User: The target is the DNA oxidative demethylase ALKBH2: MIDSYFFKKESKCAKRKLEEKEIVAEPETKMKALDNPNEKPSSSKLSFLEENRKMDLKWKHITSESLNLDYVQLFSKTEADTLFQEAEKVIKYNTDSKVFVHGKWHNVPRKQAAYGDAGLTYTFSGSTVAAQPWSNAPFLKCIADLISSLAGGRRFNFVLVNSYKDGQDHMGEHRDDEVDLVPKSSIASLSLGQARDFVFRHKDARGRAAQRKIDPVKFELSHGSLLMMNHPTNVFWFHSLPVRKKAICPRINFTFRQMVVKK

The starting minibinder is: MKLPPGMDYGVYLQILEENQEEIKKMSAAELSELIHQVTDMQDILEWIMDEDEDEDDEEWYEEQIELAQDLIDFLYEQRDKARER

Co-folded model of the target and the binder:
Amino acid sequence: MIDSYFFKKESKCAKRKLEEKEIVAEPETKMKALDNPNEKPSSSKLSFLEENRKMDLKWKHITSESLNLDYVQLFSKTEADTLFQEAEKVIKYNTDSKVFVHGKWHNVPRKQAAYGDAGLTYTFSGSTVAAQPWSNAPFLKCIADLISSLAGGRRFNFVLVNSYKDGQDHMGEHRDDEVDLVPKSSIASLSLGQARDFVFRHKDARGRAAQRKIDPVKFELSHGSLLMMNHPTNVFWFHSLPVRKKAICPRINFTFRQMVVKK
Amino acid sequence: MKLPPGMDYGVYLQILEENQEEIKKMSAAELSELIHQVTDMQDILEWIMDEDEDEDDEEWYEEQIELAQDLIDFLYEQRDKARER
């Protein structure tokens, strides 16, 4: 009973990953059988990133109380699955952190990474590190260029990658309004893997400082979806990724930004 | 006011709580760095409480997570004020 029960309790997401690995293996076998020595398999798999999809997108636009969001299912399930597998293959997360908490040392695995133009930095666990070059994850540059084109050509030159193991991993309320952001620029959030709720709360309707009654705004961020957070959203609205214990599969989030390059 | 390597998170958060008058004097850029640091510390506290099965003082962690949240809210208020000048 225990062994049988344990196998039955294997997560739906784990079973899905196994099935997709088997599917990916079949295409790799076919590529060997169809041998094209001048064609790179990974670049062939990702050619959809260069396709013009602007005319096919069905955007949702949400504006209320200085919230200014655009939401779209940017990638199909198959495209998003391919991107998820590419991300698992190439993204190199920050090294483990050793922190001193409550009289004990802890070895904390960090599932964050940053990529971008030379000279850009980001802070992990109190440490400032250089963004990795785009050449370490070329598919992210392709996505940044695609999103830049969708946003009218304003260049996204930086991406923060966050990996969420399961629904217990979460992100507390914050605003992405750093000094290093290009003023009034949009932030583009691409989601891959487990769908999660994303919650916006107005600064005047939260905490002890609550002076107005403004309802929170929730989005389910689906596999392959893009959320554009446009000015002045990050001036007035906090956002969070709350715990969802029933969400048992991993999620990877890509927060593309337009960063001011330091002199 | 960076977190010194090897300083206990509880000690650091208490230092921030006890030095709010110095924090009020910080620039928007300094406050942004501090917001990032305390937010990262809060995430790590939550991770330790949830993932470290040897940890048996859940109440202490909950208190520190709440303190971190209060500090984060305070820091955002101060940064908004710093930006209005």

Model: All structures and effects here come from comparing computed models of the complex, and none is measured.

User: Does Glu55→Asn/Tyr76→Thr make this binder stickier?

Model: No, it is predicted to be less sticky. In binder helix 3, Tyr76 lies against target His174, Arg175 and Phe238 and hydrogen-bonds to Arg175's backbone, whereas the short threonine only grazes Arg175. Neutral Asn55 also gives up a loop salt bridge to target Lys104. The starting design remains the current lead.

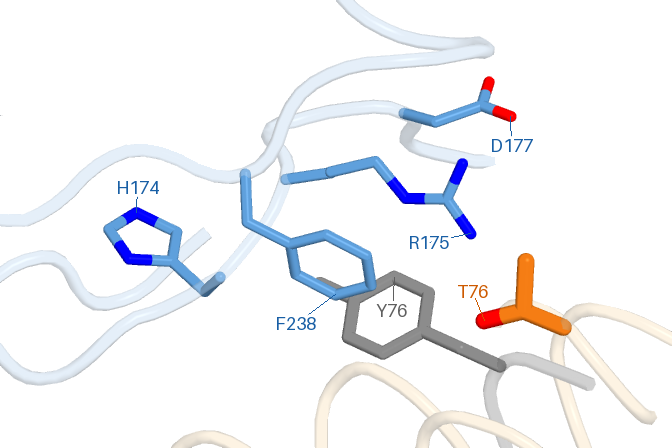
Tyr76→Thr, with the old side chain gray, the new one orange, and target His174, Arg175 and Phe238 blue. These views use one predicted model apiece and draw its polar contacts as dashes; the description keeps to bonds found in a majority of the models.

User: Does Tyr76→Gln/Arg83→Phe make it stick better?

Model: No, predicted binding worsens. Glutamine keeps only the contact with target Phe238. Phe83 reaches target Val179 but sacrifices arginine's salt bridge and backbone hydrogen bond to target Asp177. New contacts elsewhere apparently cannot compensate.

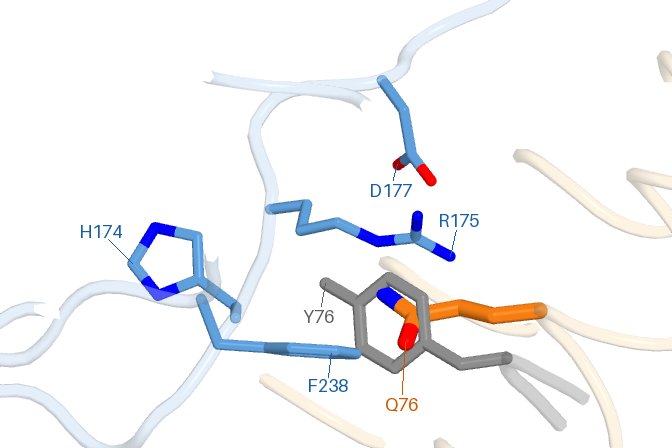
Tyr76→Gln beside target His174, Arg175, Asp177 and Phe238.

User: Could Asp40→Asn/Tyr61→Arg weaken the interaction?

Model: Yes, it is expected to. Removing the charge at position 40, in helix 2, reduces a salt bridge with target Arg110 to a hydrogen bond, and the bond to target Ser125's backbone disappears. Arg61 loses the tyrosine's packing against target Val101 and His102. Either substitution could be responsible.

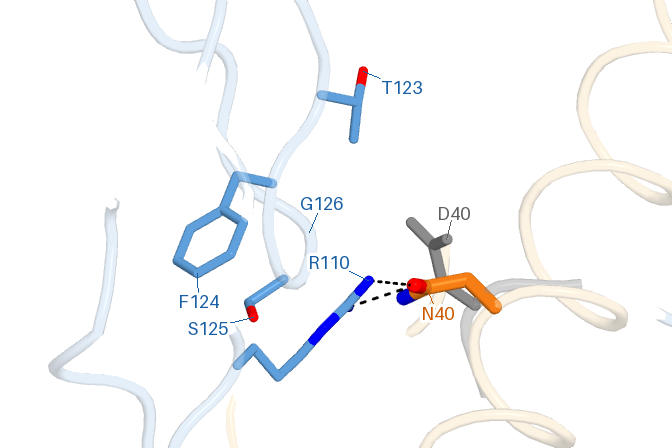
Asp40→Asn near target Arg110 and Ser125.

User: Is Asp8→Leu/Glu46→Ser likely to make it stickier?

Model: No, it is modelled as far less sticky. The binder's loop residue Asp8 nestles against target Phe100 and Val101 and hydrogen-bonds to the backbone of His102 and Gly103. Leucine's side chain cannot form such bonds and disengages, while binder Tyr9 loses its backbone bond to Phe100. Ser46 scarcely reaches target His170, which glutamate hydrogen-bonds.

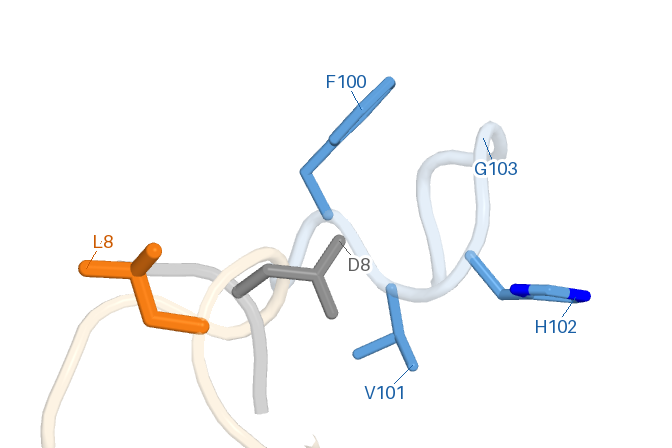
Asp8→Leu beside target Phe100 through Gly103.

User: Ala29→Met/Asp57→Glu: good idea or bad?

Model: Neither, as predicted binding holds steady. Methionine extends from helix 2 onto target Val179. In the loop, Glu57 trades a hydrogen bond with target His102 for a salt bridge with target Lys104, and binder Tyr61 slips off His102. Gains and losses may cancel, and the mutant is set aside.

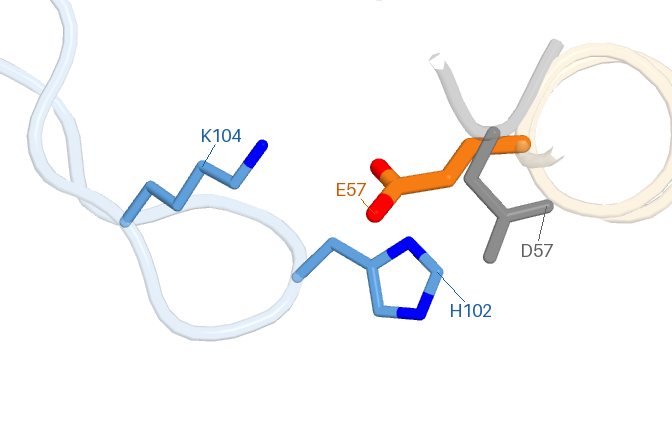
Asp57→Glu with target His102 and Lys104.

User: Is binding lost with Glu46→Asp/Asp54→Glu?

Model: No, the prediction preserves it. Both substitutions conserve charge: Asp46 still hydrogen-bonds to target His170, and loop position 54 still only brushes target Lys104. Neither is kept.

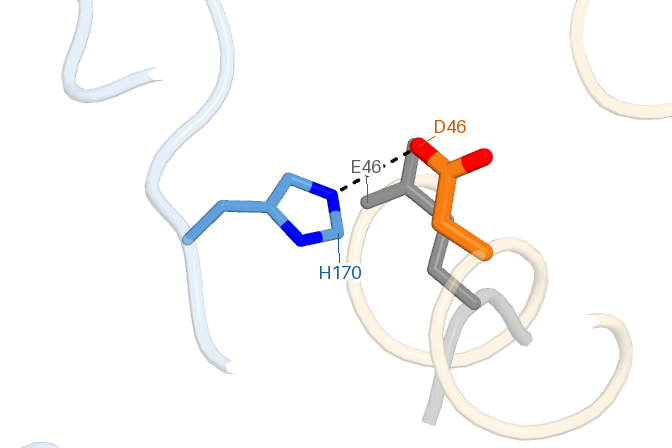
Glu46→Asp beside target His170.

User: Does Gln69→Asn/Arg79→Lys make the binder stickier?

Model: Yes, it is predicted to be stickier, and becomes the current lead. In helix 3, Lys79 keeps the salt bridge to target Asp177 without arginine's close approach to target Arg175, plausibly easing repulsion. Position 69 stays marginal to target Arg206, and binder Asp43 gains a hydrogen bond to target Gly172's backbone. Neither substitution is tested alone.

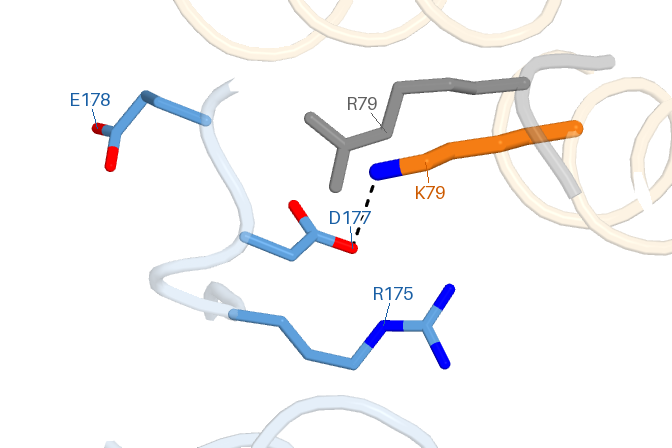
Arg79→Lys near target Arg175, Asp177 and Glu178.

User: Does Thr39→Glu/Asp43→Leu make it stick better?

Model: Yes, computed binding improves. Along helix 2, Glu39 rests against target His174, which threonine hardly reaches. Leu43 exchanges the bond to target Gly172 for packing against target His170. Covering these histidine rings may be worth more than that hydrogen bond. Both substitutions join the current lead.

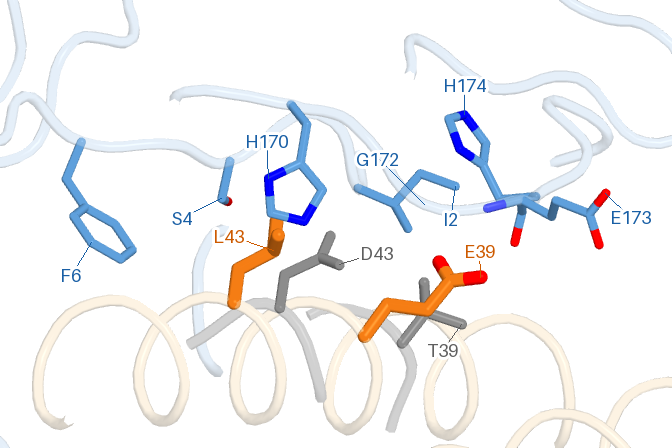
Thr39→Glu/Asp43→Leu with target His170, Gly172, Glu173 and His174.

User: Could Asp8→Tyr/Arg83→Met weaken the interaction?

Model: Yes, the predicted weakening is severe. Tyr8 retains none of aspartate's hold on target Phe100 through Gly103, and binder Tyr9 again loses its backbone bond. Uncharged Met83 also forfeits the salt bridge to target Asp177.

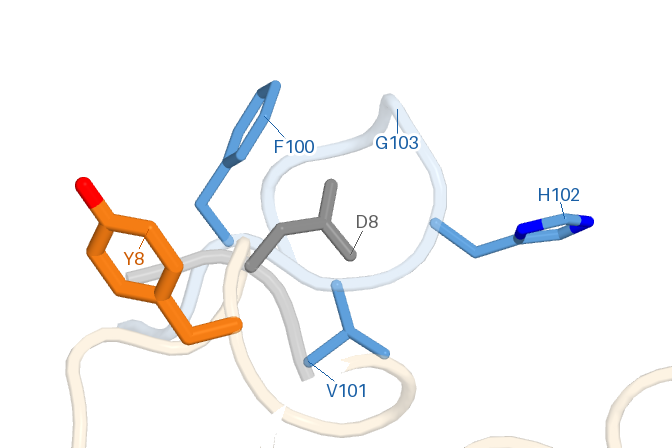
Asp8→Tyr beside target Phe100 through Gly103.

User: Is Trp47→Glu/Asp50→Glu likely to make it stickier?

Model: No, predicted binding is about unchanged, so the current lead stays. Trp47, in helix 2, covers target Val108 and Pro109. Glutamate keeps only Pro109 and sits near the like-charged target Asp169, while Glu50 just skims target Gln168. Binder Leu43 gains contact with target Arg110, but the contacts do not readily explain this tolerance.

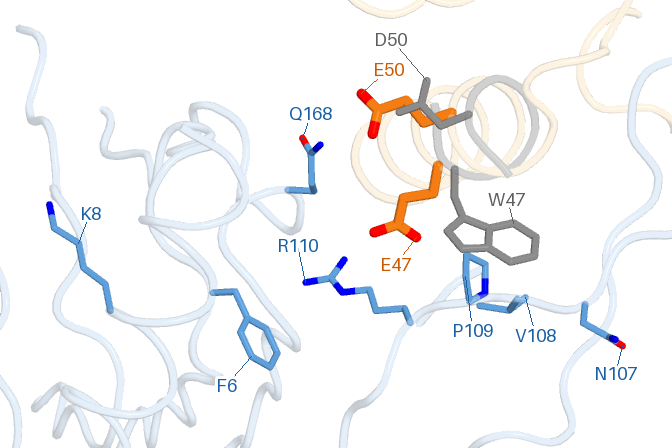
Trp47→Glu/Asp50→Glu near target Val108, Pro109, Arg110 and Gln168.

User: Tyr9→Glu/Asp50→Glu: good idea or bad?

Model: Bad, as modelled binding drops. In helix 1, Glu9 keeps the backbone bond to target Phe100 but loses the ring's packing against target Val99 and Val101. Position 50 has no lasting contact either way. A charged side chain probably suits those greasy valines poorly, though the pair does not isolate it.

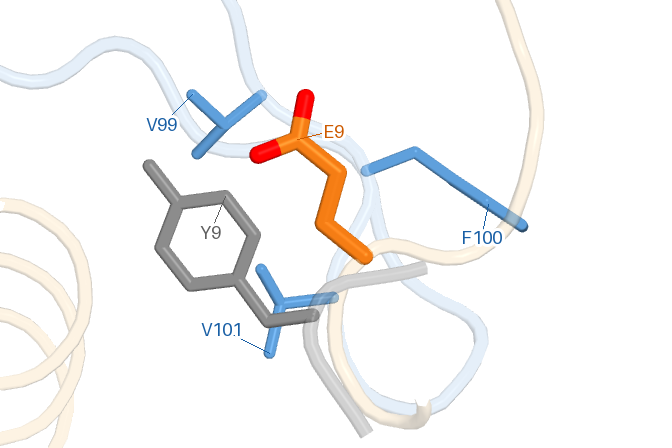
Tyr9→Glu beside target Val99, Phe100 and Val101.

User: Is binding lost with Glu46→Asp/Glu51→Arg?

Model: No, it is expected to be preserved. Asp46 touches target His170 instead of hydrogen-bonding to it. Position 51 has no stable target partner before or after, which may be why reversing its charge is tolerated. The current lead stands.

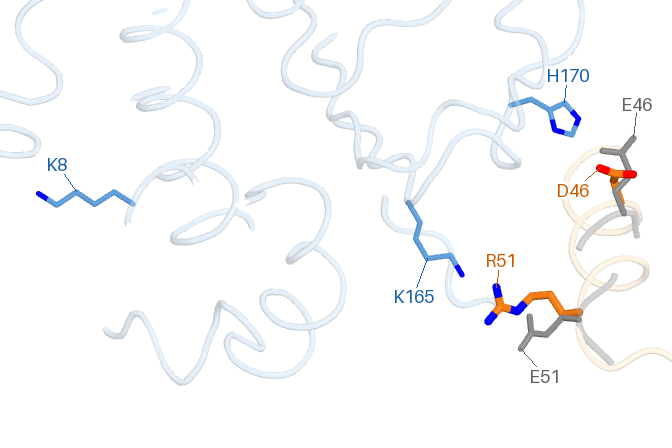
Glu46→Asp/Glu51→Arg with target Lys8, Lys165 and His170.

User: Does Gly6→Phe/Trp60→Asn make the binder stickier?

Model: No, it is predicted to be much less sticky. The loop's new Phe6 meets target Trp105, but small, polar Asn60 in helix 3 loses tryptophan's broad contact with target Val101 and His102. The binder also shifts on the target, and either substitution could drive that.

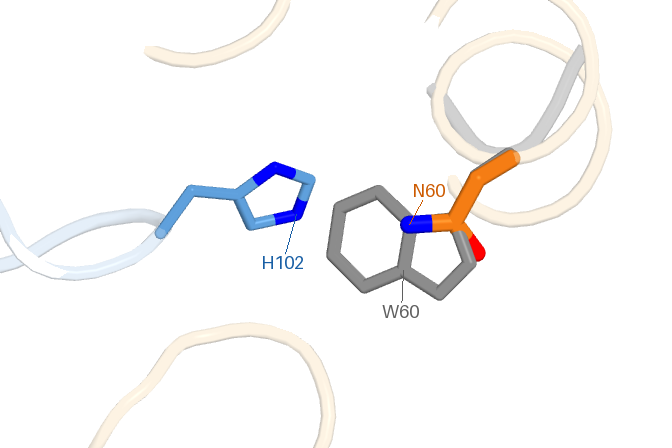
Trp60→Asn near target His102, with the old binder overlaid on the new pose.

User: Does Tyr9→His/Asp73→Glu make it stick better?

Model: No, computed binding stays roughly where it was, and neither is kept. His9 preserves the packing against target Val99 and Val101 and adds a hydrogen bond to Phe100's backbone, suggesting that another ring can serve here. Glu73 maintains the salt bridge to target Arg206.

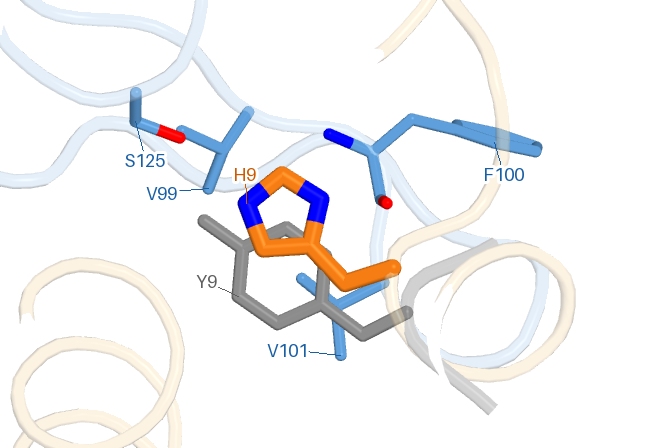
Tyr9→His with target Val99, Phe100, Val101 and Ser125.

User: Could Asp8→Ser/Arg83→His weaken the interaction?

Model: Yes, a large loss is predicted. Ser8 still touches target Phe100 but misses the backbone of His102 and Gly103, so being small and polar seems insufficient. His83 also drops the salt bridge to target Asp177, which may contribute.

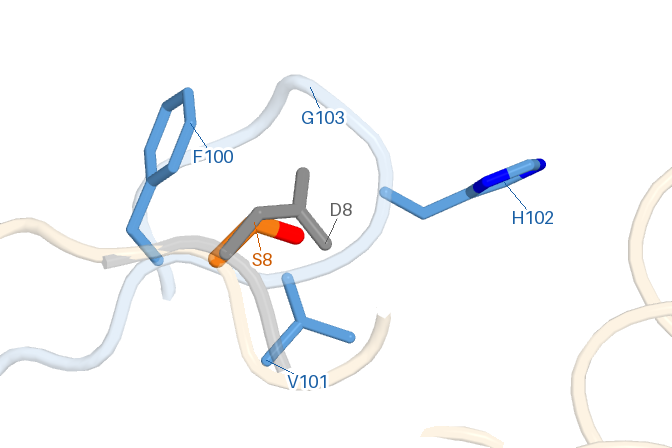
Asp8→Ser beside target Phe100 through Gly103.

User: Is Asp8→Phe/Glu55→Asp likely to make it stickier?

Model: No, it is modelled as far less sticky. Phe8 loses all of aspartate's contacts, and binder Tyr9 lets go of target Val99 and Phe100's backbone. The shorter Asp55 no longer bridges to target Lys104.

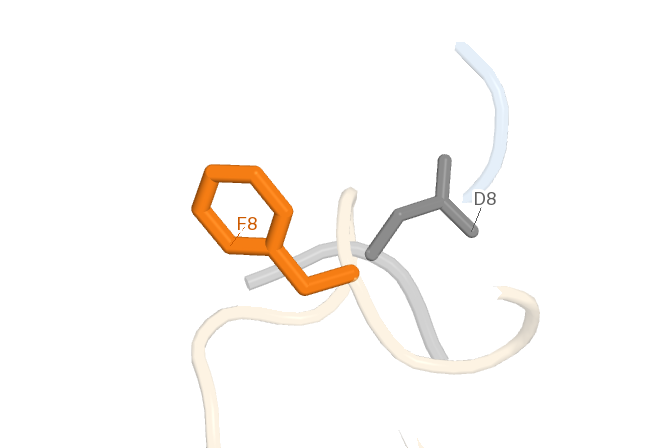
Asp8→Phe, with the old binder overlaid on the new pose and no target residue near enough to draw.

User: Which design is best overall?

Model: The best predicted binder carries Thr39→Glu/Asp43→Leu/Gln69→Asn/Arg79→Lys, and its interface is confidently modelled.

Its sequence is: MKLPPGMDYGVYLQILEENQEEIKKMSAAELSELIHQVEDMQLILEWIMDEDEDEDDEEWYEEQIELANDLIDFLYEQKDKARER

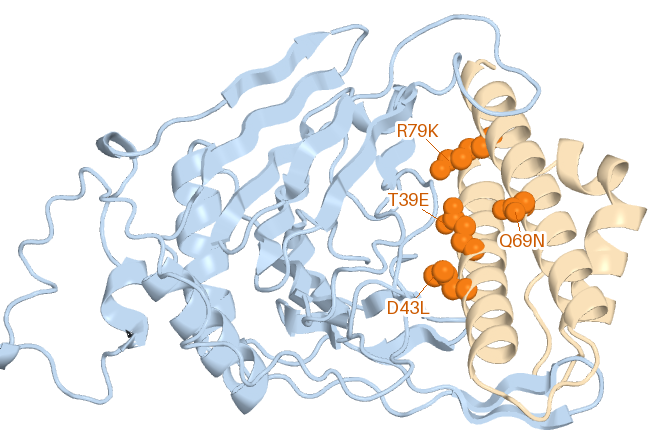
The final complex, with the target pale blue, the binder pale orange and the substituted side chains as orange spheres.

User: What does this target want from a binder?

Model: Around target Val99 through Gly103, the predictions favor binder Asp8 for backbone hydrogen bonds and rings at positions 9, 60 and 61 for packing. All the mutants replacing Asp8 fare far worse, although each carries a second substitution.

Along binder helix 2, they favor Asp40 opposite target Arg110, and Glu39 with Leu43 against target His174 and His170. Hydrophobic Ile44 and Ile48 cover target valines but are never varied. In helix 3, they favor aromatic Tyr76 against target His174, Arg175 and Phe238, basic Lys79 and Arg83 at target Asp177, and acids at 70, 73 and 80 facing the target's arginines.

Binder positions 46, 47, 50, 51 and 54 appear more forgiving. The predictions argue against replacing Asp8, removing the rings at 9, 60, 61 or 76, breaking the salt bridges from 40, 55 or 83, and crowding target Arg175 with positive charge.